# Mutational analysis of an antibody Fv against PhnN

The target is ribose 1,5-bisphosphate phosphokinase PhnN.

Target sequence: MFSASIERAQNEAPFPIRQGVFVAVAGPSGGGKDSVMAYARERLGNLAGEIVFARRIITRPFAPGGEEHDTRDVPTFEREEAAGAFALSWRANGLCYALPAALDEEMRSGGVVVANVSRAIIPALGERYAHIFPVIVTAPRGVLAERLSRRGRETRDEVLSRLARSEAGELDVPGALVIDNSGPLEQAGERFLEALRKAAAWSDVCDMV

Starting Fv: VH: EVQLQQSGAELVKPGASVKLSCTASGFTFTKYYMHWVKQRPEQGLEWIGRINLRNGDTKYDPKFQGKATITADTSSNSAYLQLSSLTSEDTAVYYCSRGSALLGLRYWGQGTLVTVSA VL: DIQMTQSPSSLSASLGGKVTITCKASQDISSYLAWYQHKPGKGPRLLIHYADNLQPGIPSRFSGSGSGRDYSFSISNLEPEDIATYYCLQSYYLYTFGGGTKLEIK

This is the structural model for those sequences.
Amino acid sequence: MFSASIERAQNEAPFPIRQGVFVAVAGPSGGGKDSVMAYARERLGNLAGEIVFARRIITRPFAPGGEEHDTRDVPTFEREEAAGAFALSWRANGLCYALPAALDEEMRSGGVVVANVSRAIIPALGERYAHIFPVIVTAPRGVLAERLSRRGRETRDEVLSRLARSEAGELDVPGALVIDNSGPLEQAGERFLEALRKAAAWSDVCDMV
Amino acid sequence: EVQLQQSGAELVKPGASVKLSCTASGFTFTKYYMHWVKQRPEQGLEWIGRINLRNGDTKYDPKFQGKATITADTSSNSAYLQLSSLTSEDTAVYYCSRGSALLGLRYWGQGTLVTVSA
Amino acid sequence: DIQMTQSPSSLSASLGGKVTITCKASQDISSYLAWYQHKPGKGPRLLIHYADNLQPGIPSRFSGSGSGRDYSFSISNLEPEDIATYYCLQSYYLYTFGGGTKLEIK
């Protein structure tokens, strides 16, 4: 049972929204989701006008070199949540997270939306959007532990213990594309870029039926 | 290639109504939103409203409530802007545009000049 | 009901120079902002969407930045074809254009 709380916007239009493709990027800390997403974003060419990389709204301050996100303090976040400003919201690791309600309009316009999300919210996304393309960016546990131990106060063994406790459910996302990011970034980045090209092509074909 | 072809210039009298058209090609019509934008030289650009081309749902800037009516016809791949109770303030160029909130209004018609004159 | 305050309303600069135009929203718009170029006799042209994403085919001398309520648009290495009126457009709640900035090049 995930501890994350999932909140929905009030007065929502009928669901699921059948247009568009939502590329849900998930995976463990240290897996390099943001780097893989940035790699692909910079190399989209003409698709840059067709693919939205959504910014999450998070109750932590923006940090250089990390994910681009919008920031709210908790009272502001809670007021906006109650007012229906979010398509989805959830809690994890003592923080509040949201996707903005305007993503519904992007999806209804037949676009491709890419967002970093918790694995736990993918079922709720599927209730809101008919076409979810889940992508898990990860690496072997030893690689994750090495990357995470370089950040601070934990030893590699302490990180491995924490990762072992948190790895349950990684294979519980049926149909997900799993991208191993243990090697050079461009290998994982090119796989993700290929996935985005497929999502764009699929959305065009599906909407014609 | 995405194209939006607008109807020709209109010269109309105060108090009348006019209906402008925007015919689309090069994309799946019902997949997108169509927007209407008013351009007056001294007032700049103003967003009028938009329509969901799949289901006909509309939203308008409050300034155009009661003035503008946006419709679409999926059989002809066309969107329409009707302006009612015309005054001199309605003299402008009107554009249709395909776009969205986060990707912007990327494709534009050539514009239709409406002149309201006694 | 979001108001957009665009500054300045007009501006003159030299060829090869740099200009910056700002838009301030009446509330946080979460980077739901685009920049347009408009020349007489032509339809508007999208330059930047989602605050800082350059459209395909637009030169890299155009840029956007900002977050929350405060957004900026810059043109470097000004060229004669940059003479135009520039507009921001917020899309967080409905759509609202800024008042525009006429750019002249001396």
């Amino acid at each position: 049972m995930f501890s994350a709380s999932i909140e929905r916007a009030q007065n929502e239009a009928p669901f699921p929204i059948r247009q568009g493709v939502f590329v849900a990027v998930a995976g463990p800390s240290g897996g390099g989701k943001d780097s893989v997403m940035a790699y692909a974003r910079e190399r989209l060419g003409n698709l840059a006008g067709e693919i939205v990389f959504a910014r999450r709204i998070i109750t932590r301050p923006f940090a250089p070199g990390g994910e681009e996100h919008d920031t709210r303090d908790v009272p502001t976040f809670e007021r906006e949540e109650a007012a229906g400003a979010f398509a989805l919201s959830w809690r994890a690791n003592g923080l509040c997270y949201a996707l903005p309600a305007a993503l519904d309009e992007e999806m209804r316009s037949g676009g491709v939306v890419v967002a970093n999300v918790s694995r736990a919210i993918i079922p709720a996304l599927g209730e809101r959007y008919a076409h979810i393309f889940p992508v898990i960016v990860t690496a072997p546990r030893g690689v994750l532990a090495e990357r995470l131990s370089r950040r601070g106060r934990e030893t590699r063994d302490e990180v491995l213990s924490r990762l072992a406790r948190s790895e349950a459910g990684e294979l519980d996302v049926p149909g997900a594309l799993v991208i191993d990011n243990s090697g050079p970034l461009e290998q994982a980045g090119e796989r993700f870029l290929e996935a985005l090209r497929k999502a764009a092509a699929w959305s065009d074909v599906c909407d014609m039926v | 290639e995405v194209q939006l072809q607008q109807s020709g210039a209109e010269l109309v009298k105060p108090g009348a109504s006019v209906k402008l058209s925007c015919t689309a090609s090069g994309f799946t019509f019902t997949k997108y939103y169509m927007h209407w934008v008013k351009q007056r030289p001294e007032q700049g650009l103003e967003w009028i409203g938009r329509i969901n081309l799949r289901n006909g749902d509309t939203k308008y800037d409050p300034k155009f409530q009661g003035k503008a009516t946006i419709t679409a016809d999926t059989s002809s791949n066309s969107a329409y802007l009707q302006l009612s109770s015309l005054t001199s303030e309605d003299t402008a160029v009107y554009y249709c545009s395909r776009g969205s909130a986060l990707l912007g209004l990327r494709y534009w018609g050539q514009g239709t000049l409406v002149t309201v004159s006694a | 009901d979001i108001q957009m305050t665009q500054s300045p309303s007009s501006l003159s600069a030299s060829l090869g120079g740099k200009v910056t135009i700002t838009c301030k929203a009446s509330q946080d718009i979460s980077s739901y902002l685009a920049w347009y170029q408009h020349k007489p006799g032509k339809g508007p042209r999208l330059l930047i969407h989602y605050a800082d994403n350059l459209q395909p085919g637009i030169p890299s001398r155009f840029s956007g930045s900002g977050s929350g309520r405060d957004y900026s648009f810059s043109i470097s290495n000004l060229e004669p074809e940059d003479i135009a009126t520039y507009y921001c457009l917020q899309s967080y709640y409905l759509y609202t254009f800024g008042g525009g900035t006429k750019l002249e090049i001396k």

All structures and outcomes described here come from computational prediction rather than measurement, and real binding may differ.

## Heavy-chain loops

The first mutant combines H:K31R and H:L103Y (H: and L: mark the heavy and light chains, target residues are unprefixed, and each chain is numbered sequentially). H:K31 forms salt bridges with D204 and D207, while H:L103 rests against G49, E50 and V52. Predicted affinity falls sharply, and the starting design remains the incumbent. No reliable binding mode emerges, so crowding by either larger side chain is only a conjecture.

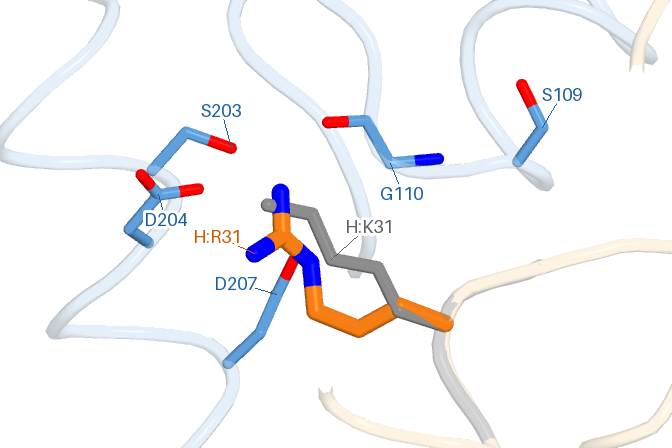
H:K31R overlaid on the earlier pose near D204 and D207, with the old side chain gray, the new one orange and target residues blue. The close-ups each come from a single predicted structure, whose polar contacts are dashed; the text counts only contacts that most of the models share.

## Light-chain loops around P100 and R55

L:Y32N and L:N53S alter a ring lying against P100 and A102 and an amide hydrogen-bonded to R41. Predicted affinity falls, and the complex cannot be modelled with confidence. Loss of aromatic packing is a plausible cause, though the serine may contribute.

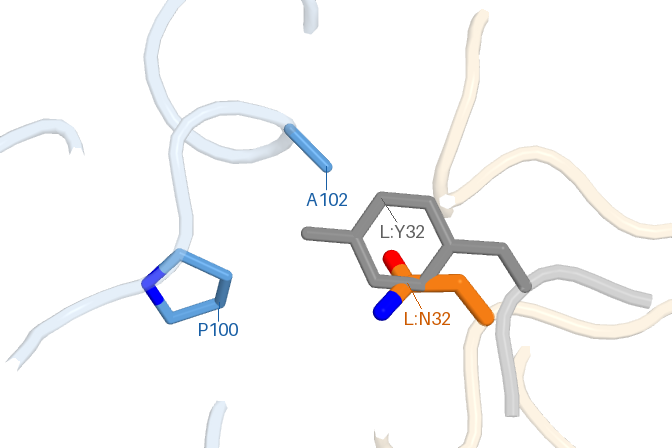
L:Y32N beside P100 and A102.

L:S31D replaces a serine that hydrogen-bonds to R55. The result is a fall in predicted affinity, with no dependable pose. Although aspartate could pair with the arginine, nearby D70 may make extra negative charge unwelcome.

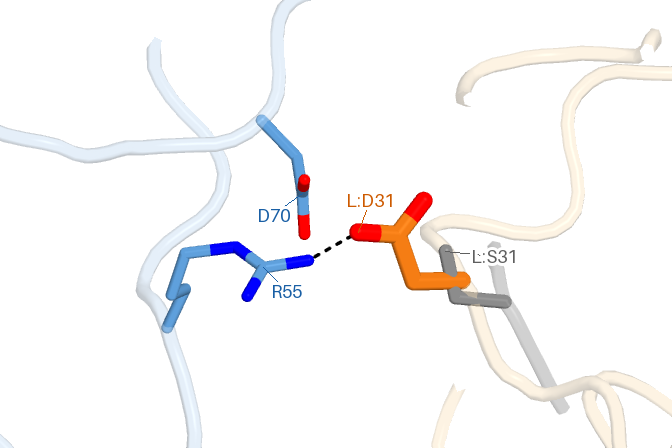
L:S31D with R55 and D70.

## The V52 strand and the E105 helix

The next mutant carries H:R106K and L:Y50F. H:R106 only grazes N46, G49 and E50, whereas L:Y50 lies against V52 and R55 and hydrogen-bonds with the latter. Predicted affinity rises, making this mutant the incumbent. H:K106 has no lasting target contact, and L:F50 retains only V52. In a shifted pose, H:A101 gains packing against E105 and H:L102 against target L103, while L:Y32 leaves A102 and L:Y95 loses its bond to E105. A better seating of the CDR-H3 loop may explain the gain, but neither mutation can be credited alone.

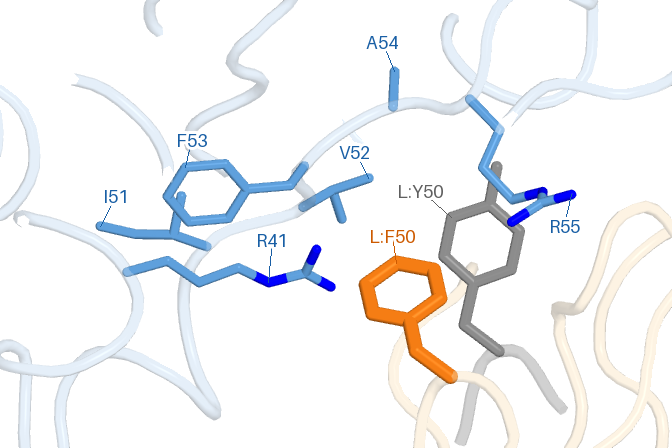
L:Y50F beside R41 and the target segment from I51 to R55.

H:A101R is then paired with L:D52Q. The alanine touches E105 and bonds through its backbone to E106, and the aspartate sits near the similarly charged E68. A steep fall in predicted affinity follows, leaving the binding mode uncertain. Both mutations look electrostatically reasonable, but arginine may not fit where alanine meets the helix.

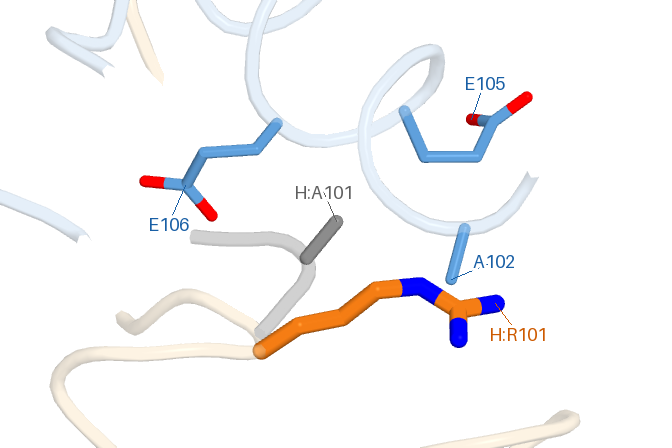
H:A101R overlaid on the earlier pose, with A102, E105 and E106.

H:Y33F comes with the reversion L:F50Y. In the incumbent, H:Y33 hydrogen-bonds to E105 and touches S109, while L:F50 contacts V52. Predicted affinity rises strongly, and both mutations are carried forward. H:F33 lies across E105, R108 and S109, and L:Y50 contacts V52, A54 and R55, recovering its hydrogen bonds. The Fv shifts so that H:K59 pairs with E105 and both H:K59 and H:Y60 reach Q10, at the expense of contacts including a salt bridge from H:R98 to E50. Removing one hydroxyl may let a ring settle on the helix, while restoring the other may secure the strand edge, but their shares are unresolved.

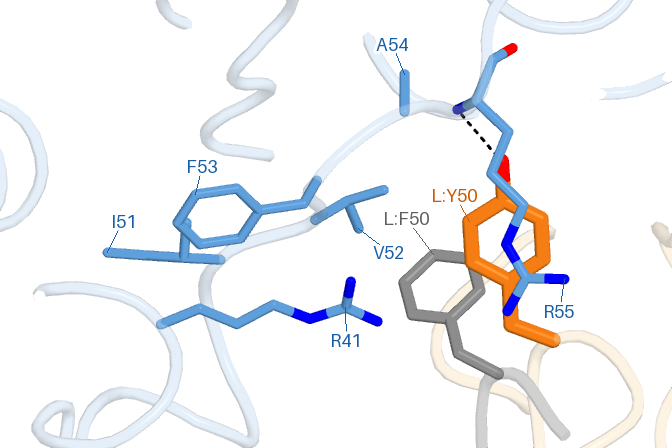
L:F50Y with V52, A54, R55 and their neighbours.

The following mutant joins H:F33Y to L:Y95W. H:F33 spans E105, R108 and S109, and L:Y95 both touches and hydrogen-bonds to E105. Predicted affinity falls far below the incumbent's. H:Y33 keeps only E105, L:W95 finds no stable partner, and the shifted Fv loses the H:K59 and H:Y60 contacts. The added hydroxyl, the bulkier indole or both probably disturb the fit around E105.

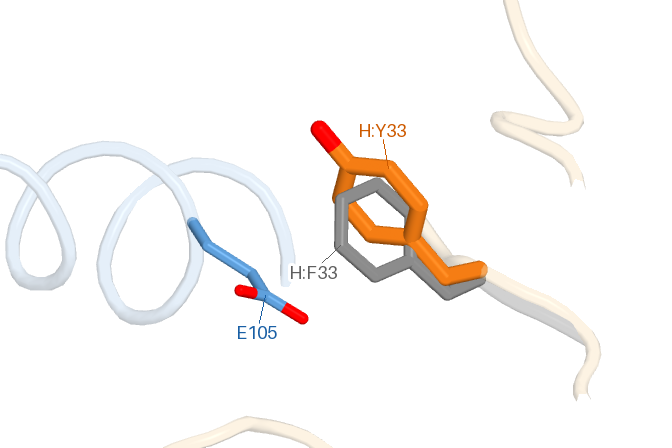
H:F33Y beside E105, with the old binder overlaid on the new pose.

H:K59N and H:L102N introduce asparagine in separate loops. H:K59 touches Q10 and pairs with E105, albeit close to R108, while H:L102 sits against V52 and E106 and bonds to E106 through its backbone. Here predicted affinity falls heavily. The Fv adopts a different pose, with H:N59 disengaged and H:N102 meeting L47 and R197. The salt bridge, the hydrophobic contact or both seem to have held the earlier orientation.

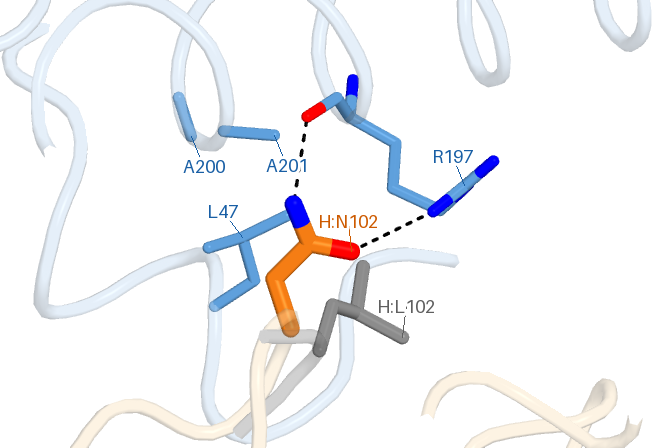
H:L102N near L47 and R197, with the old binder overlaid on the new pose.

H:F33N and H:L103G change the ring covering E105, R108 and S109 and the leucine covering G49, E50 and V52. The fall in predicted affinity is large, and no trustworthy pose is found. Both mutations remove nonpolar surface, which is the likely cause, and glycine may also loosen the loop.

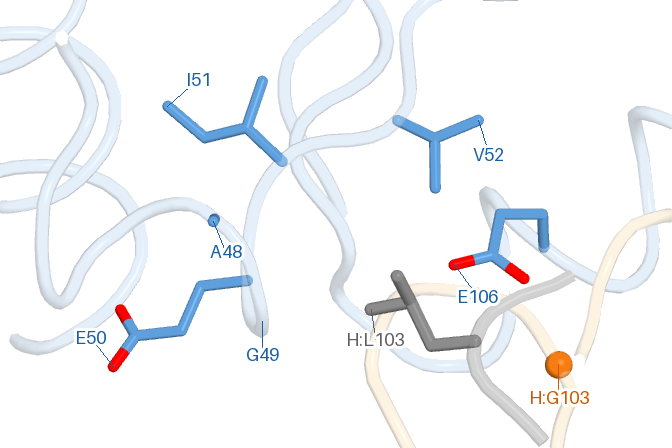
H:L103G overlaid on the earlier pose near G49, E50 and V52.

Another mutant combines H:A101V with L:Y50F. H:A101 adjoins E105 and bonds to E106, while L:Y50 lies along V52, A54 and R55, hydrogen-bonding with R55. Predicted affinity falls steeply, and the Fv cannot be placed reliably. Because L:Y50F appeared earlier in an improved mutant, suspicion rests on the branched valine, which, like arginine, may be too large here. The tyrosine hydroxyl could, however, matter more in the present pose.

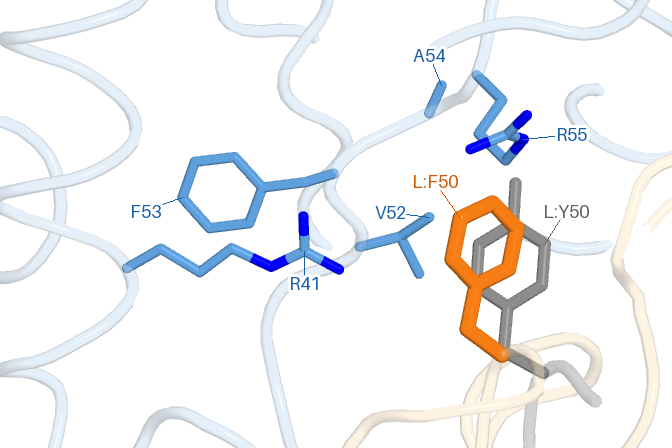
L:Y50F near R41, V52, A54 and R55.

H:F33Y is next combined with L:N53T. The phenylalanine contacts E105, R108 and S109, whereas the asparagine merely brushes R41 and R55. This pair produces a large fall in predicted affinity. H:Y33 hydrogen-bonds to E105 and keeps S109 but loses R108, and L:T53 bonds to R41. The pose shifts, again breaking the H:K59 and H:Y60 contacts. That shared loss in both H:F33Y mutants suggests that the hydroxyl displaces the heavy chain, although neither isolates it.

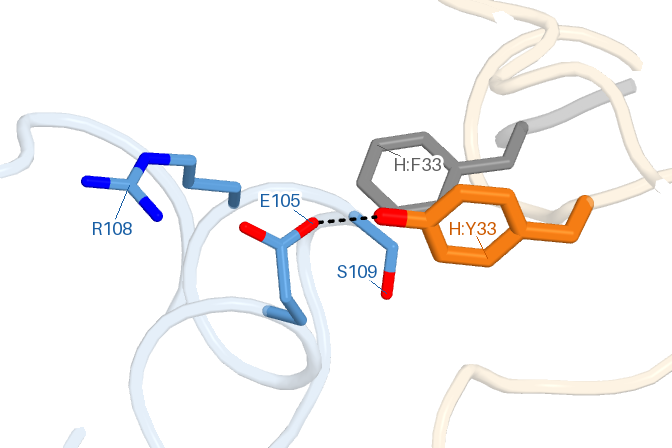
H:F33Y with E105, R108 and S109.

## CDR-H1 and CDR-H3

H:F29S changes a residue with no persistent target contact. Predicted affinity rises, and the mutant becomes the incumbent. H:S29 itself only skims D204, but H:K31 gains a salt bridge to E50, packing against G110 and a hydrogen bond to S203, while H:K59 releases Q10. The benefit is probably indirect, with removal of the ring letting CDR-H1 present its lysine differently.

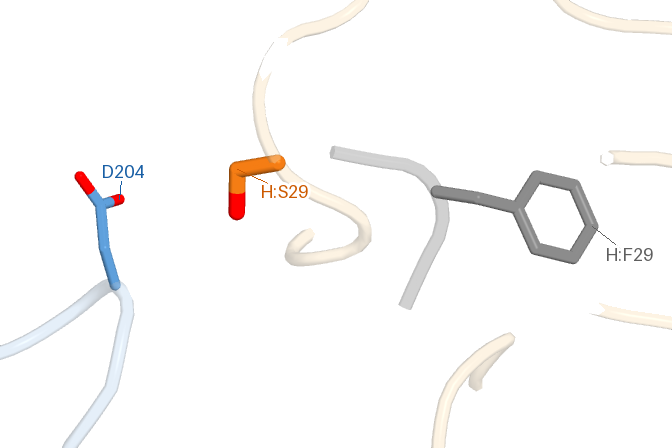
H:F29S near D204, with the old binder overlaid on the new pose.

H:L103I exchanges the leucine against G49, E50 and V52 for its isomer. Predicted affinity falls sharply. Isoleucine retains only V52, and as the pose shifts, H:Y32 moves from S109 to G49 and E50 while H:F33 loses R108. The site appears to select for leucine's shape as well as its hydrophobicity, consistent with the paired tyrosine and glycine mutants.

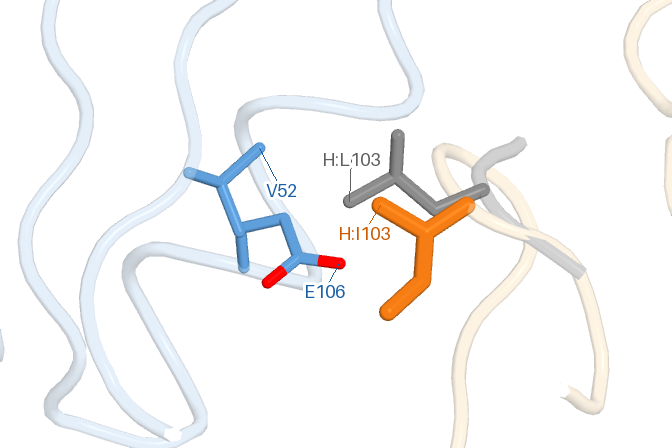
H:L103I with V52 and E106, the old binder overlaid on the new pose.

## CDR-L1 and CDR-L2

L:Y32F is paired with L:N53R. L:Y32 now covers P100, A102 and target L103 and bonds to the backbone of that leucine, while L:N53 has only marginal contact with R41 and R55. Predicted affinity is essentially unchanged, so the incumbent stays. L:F32 preserves the packing without the hydrogen bond. L:R53 pairs with E68 and bonds to the F53 backbone, but also approaches the positive R41 and R55. Elsewhere, L:S31 trades its bond to R55 for packing, and L:Y92 leaves P100. These gains and losses may roughly cancel.

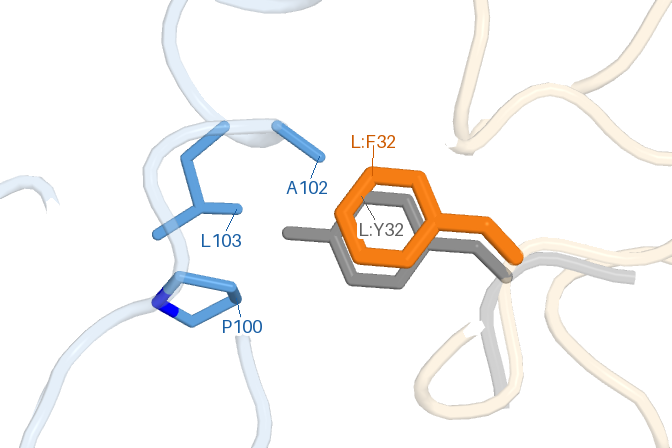
L:Y32F against target residues P100, A102 and L103.

## The interface as a whole

The best design carries H:F29S, H:Y33F and H:R106K, with L:Y50 restored, and its predicted affinity is far above that of the start.

Final Fv: VH: EVQLQQSGAELVKPGASVKLSCTASGFTSTKYFMHWVKQRPEQGLEWIGRINLRNGDTKYDPKFQGKATITADTSSNSAYLQLSSLTSEDTAVYYCSRGSALLGLKYWGQGTLVTVSA VL: DIQMTQSPSSLSASLGGKVTITCKASQDISSYLAWYQHKPGKGPRLLIHYADNLQPGIPSRFSGSGSGRDYSFSISNLEPEDIATYYCLQSYYLYTFGGGTKLEIK

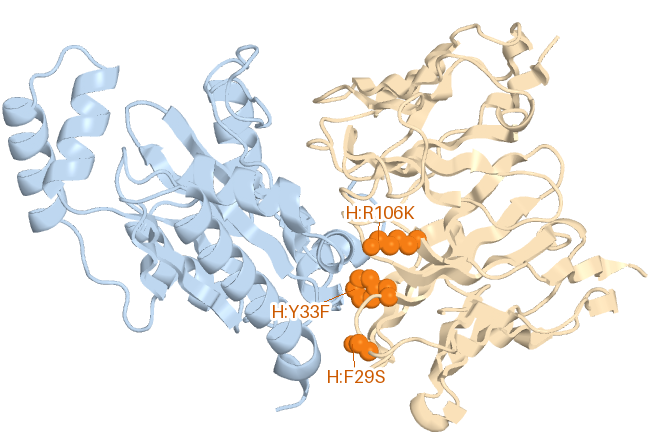
The final complex, with the target pale blue, the binder pale orange and side chains that differ from the start as orange spheres.

The predictions favor a binder that fits closely against both the E105 helix and the V52 strand. On the helix, this means phenylalanine at H:33, a small residue at H:101, and polar partners for the glutamates: H:R50, H:K59 and L:Y95 for E105, and H:S100 and the CDR-H3 backbone for E106. Around V52, it means leucines at H:102 and H:103 and an aromatic ring at L:50, where tyrosine also engages R55.

At the periphery, the predictions favor an aromatic L:32 over P100, serine over aspartate at L:31, and serine at H:29 alongside a lysine at H:31 that reaches E50 and D204. They disfavor reshaping H:L103 and, on the less direct evidence of paired mutations, enlarging H:A101, returning the hydroxyl to H:33 or replacing packed rings and leucines with small polar residues. New hydrogen bonds do not appear to compensate when the heavy chain loses its seat on the helix.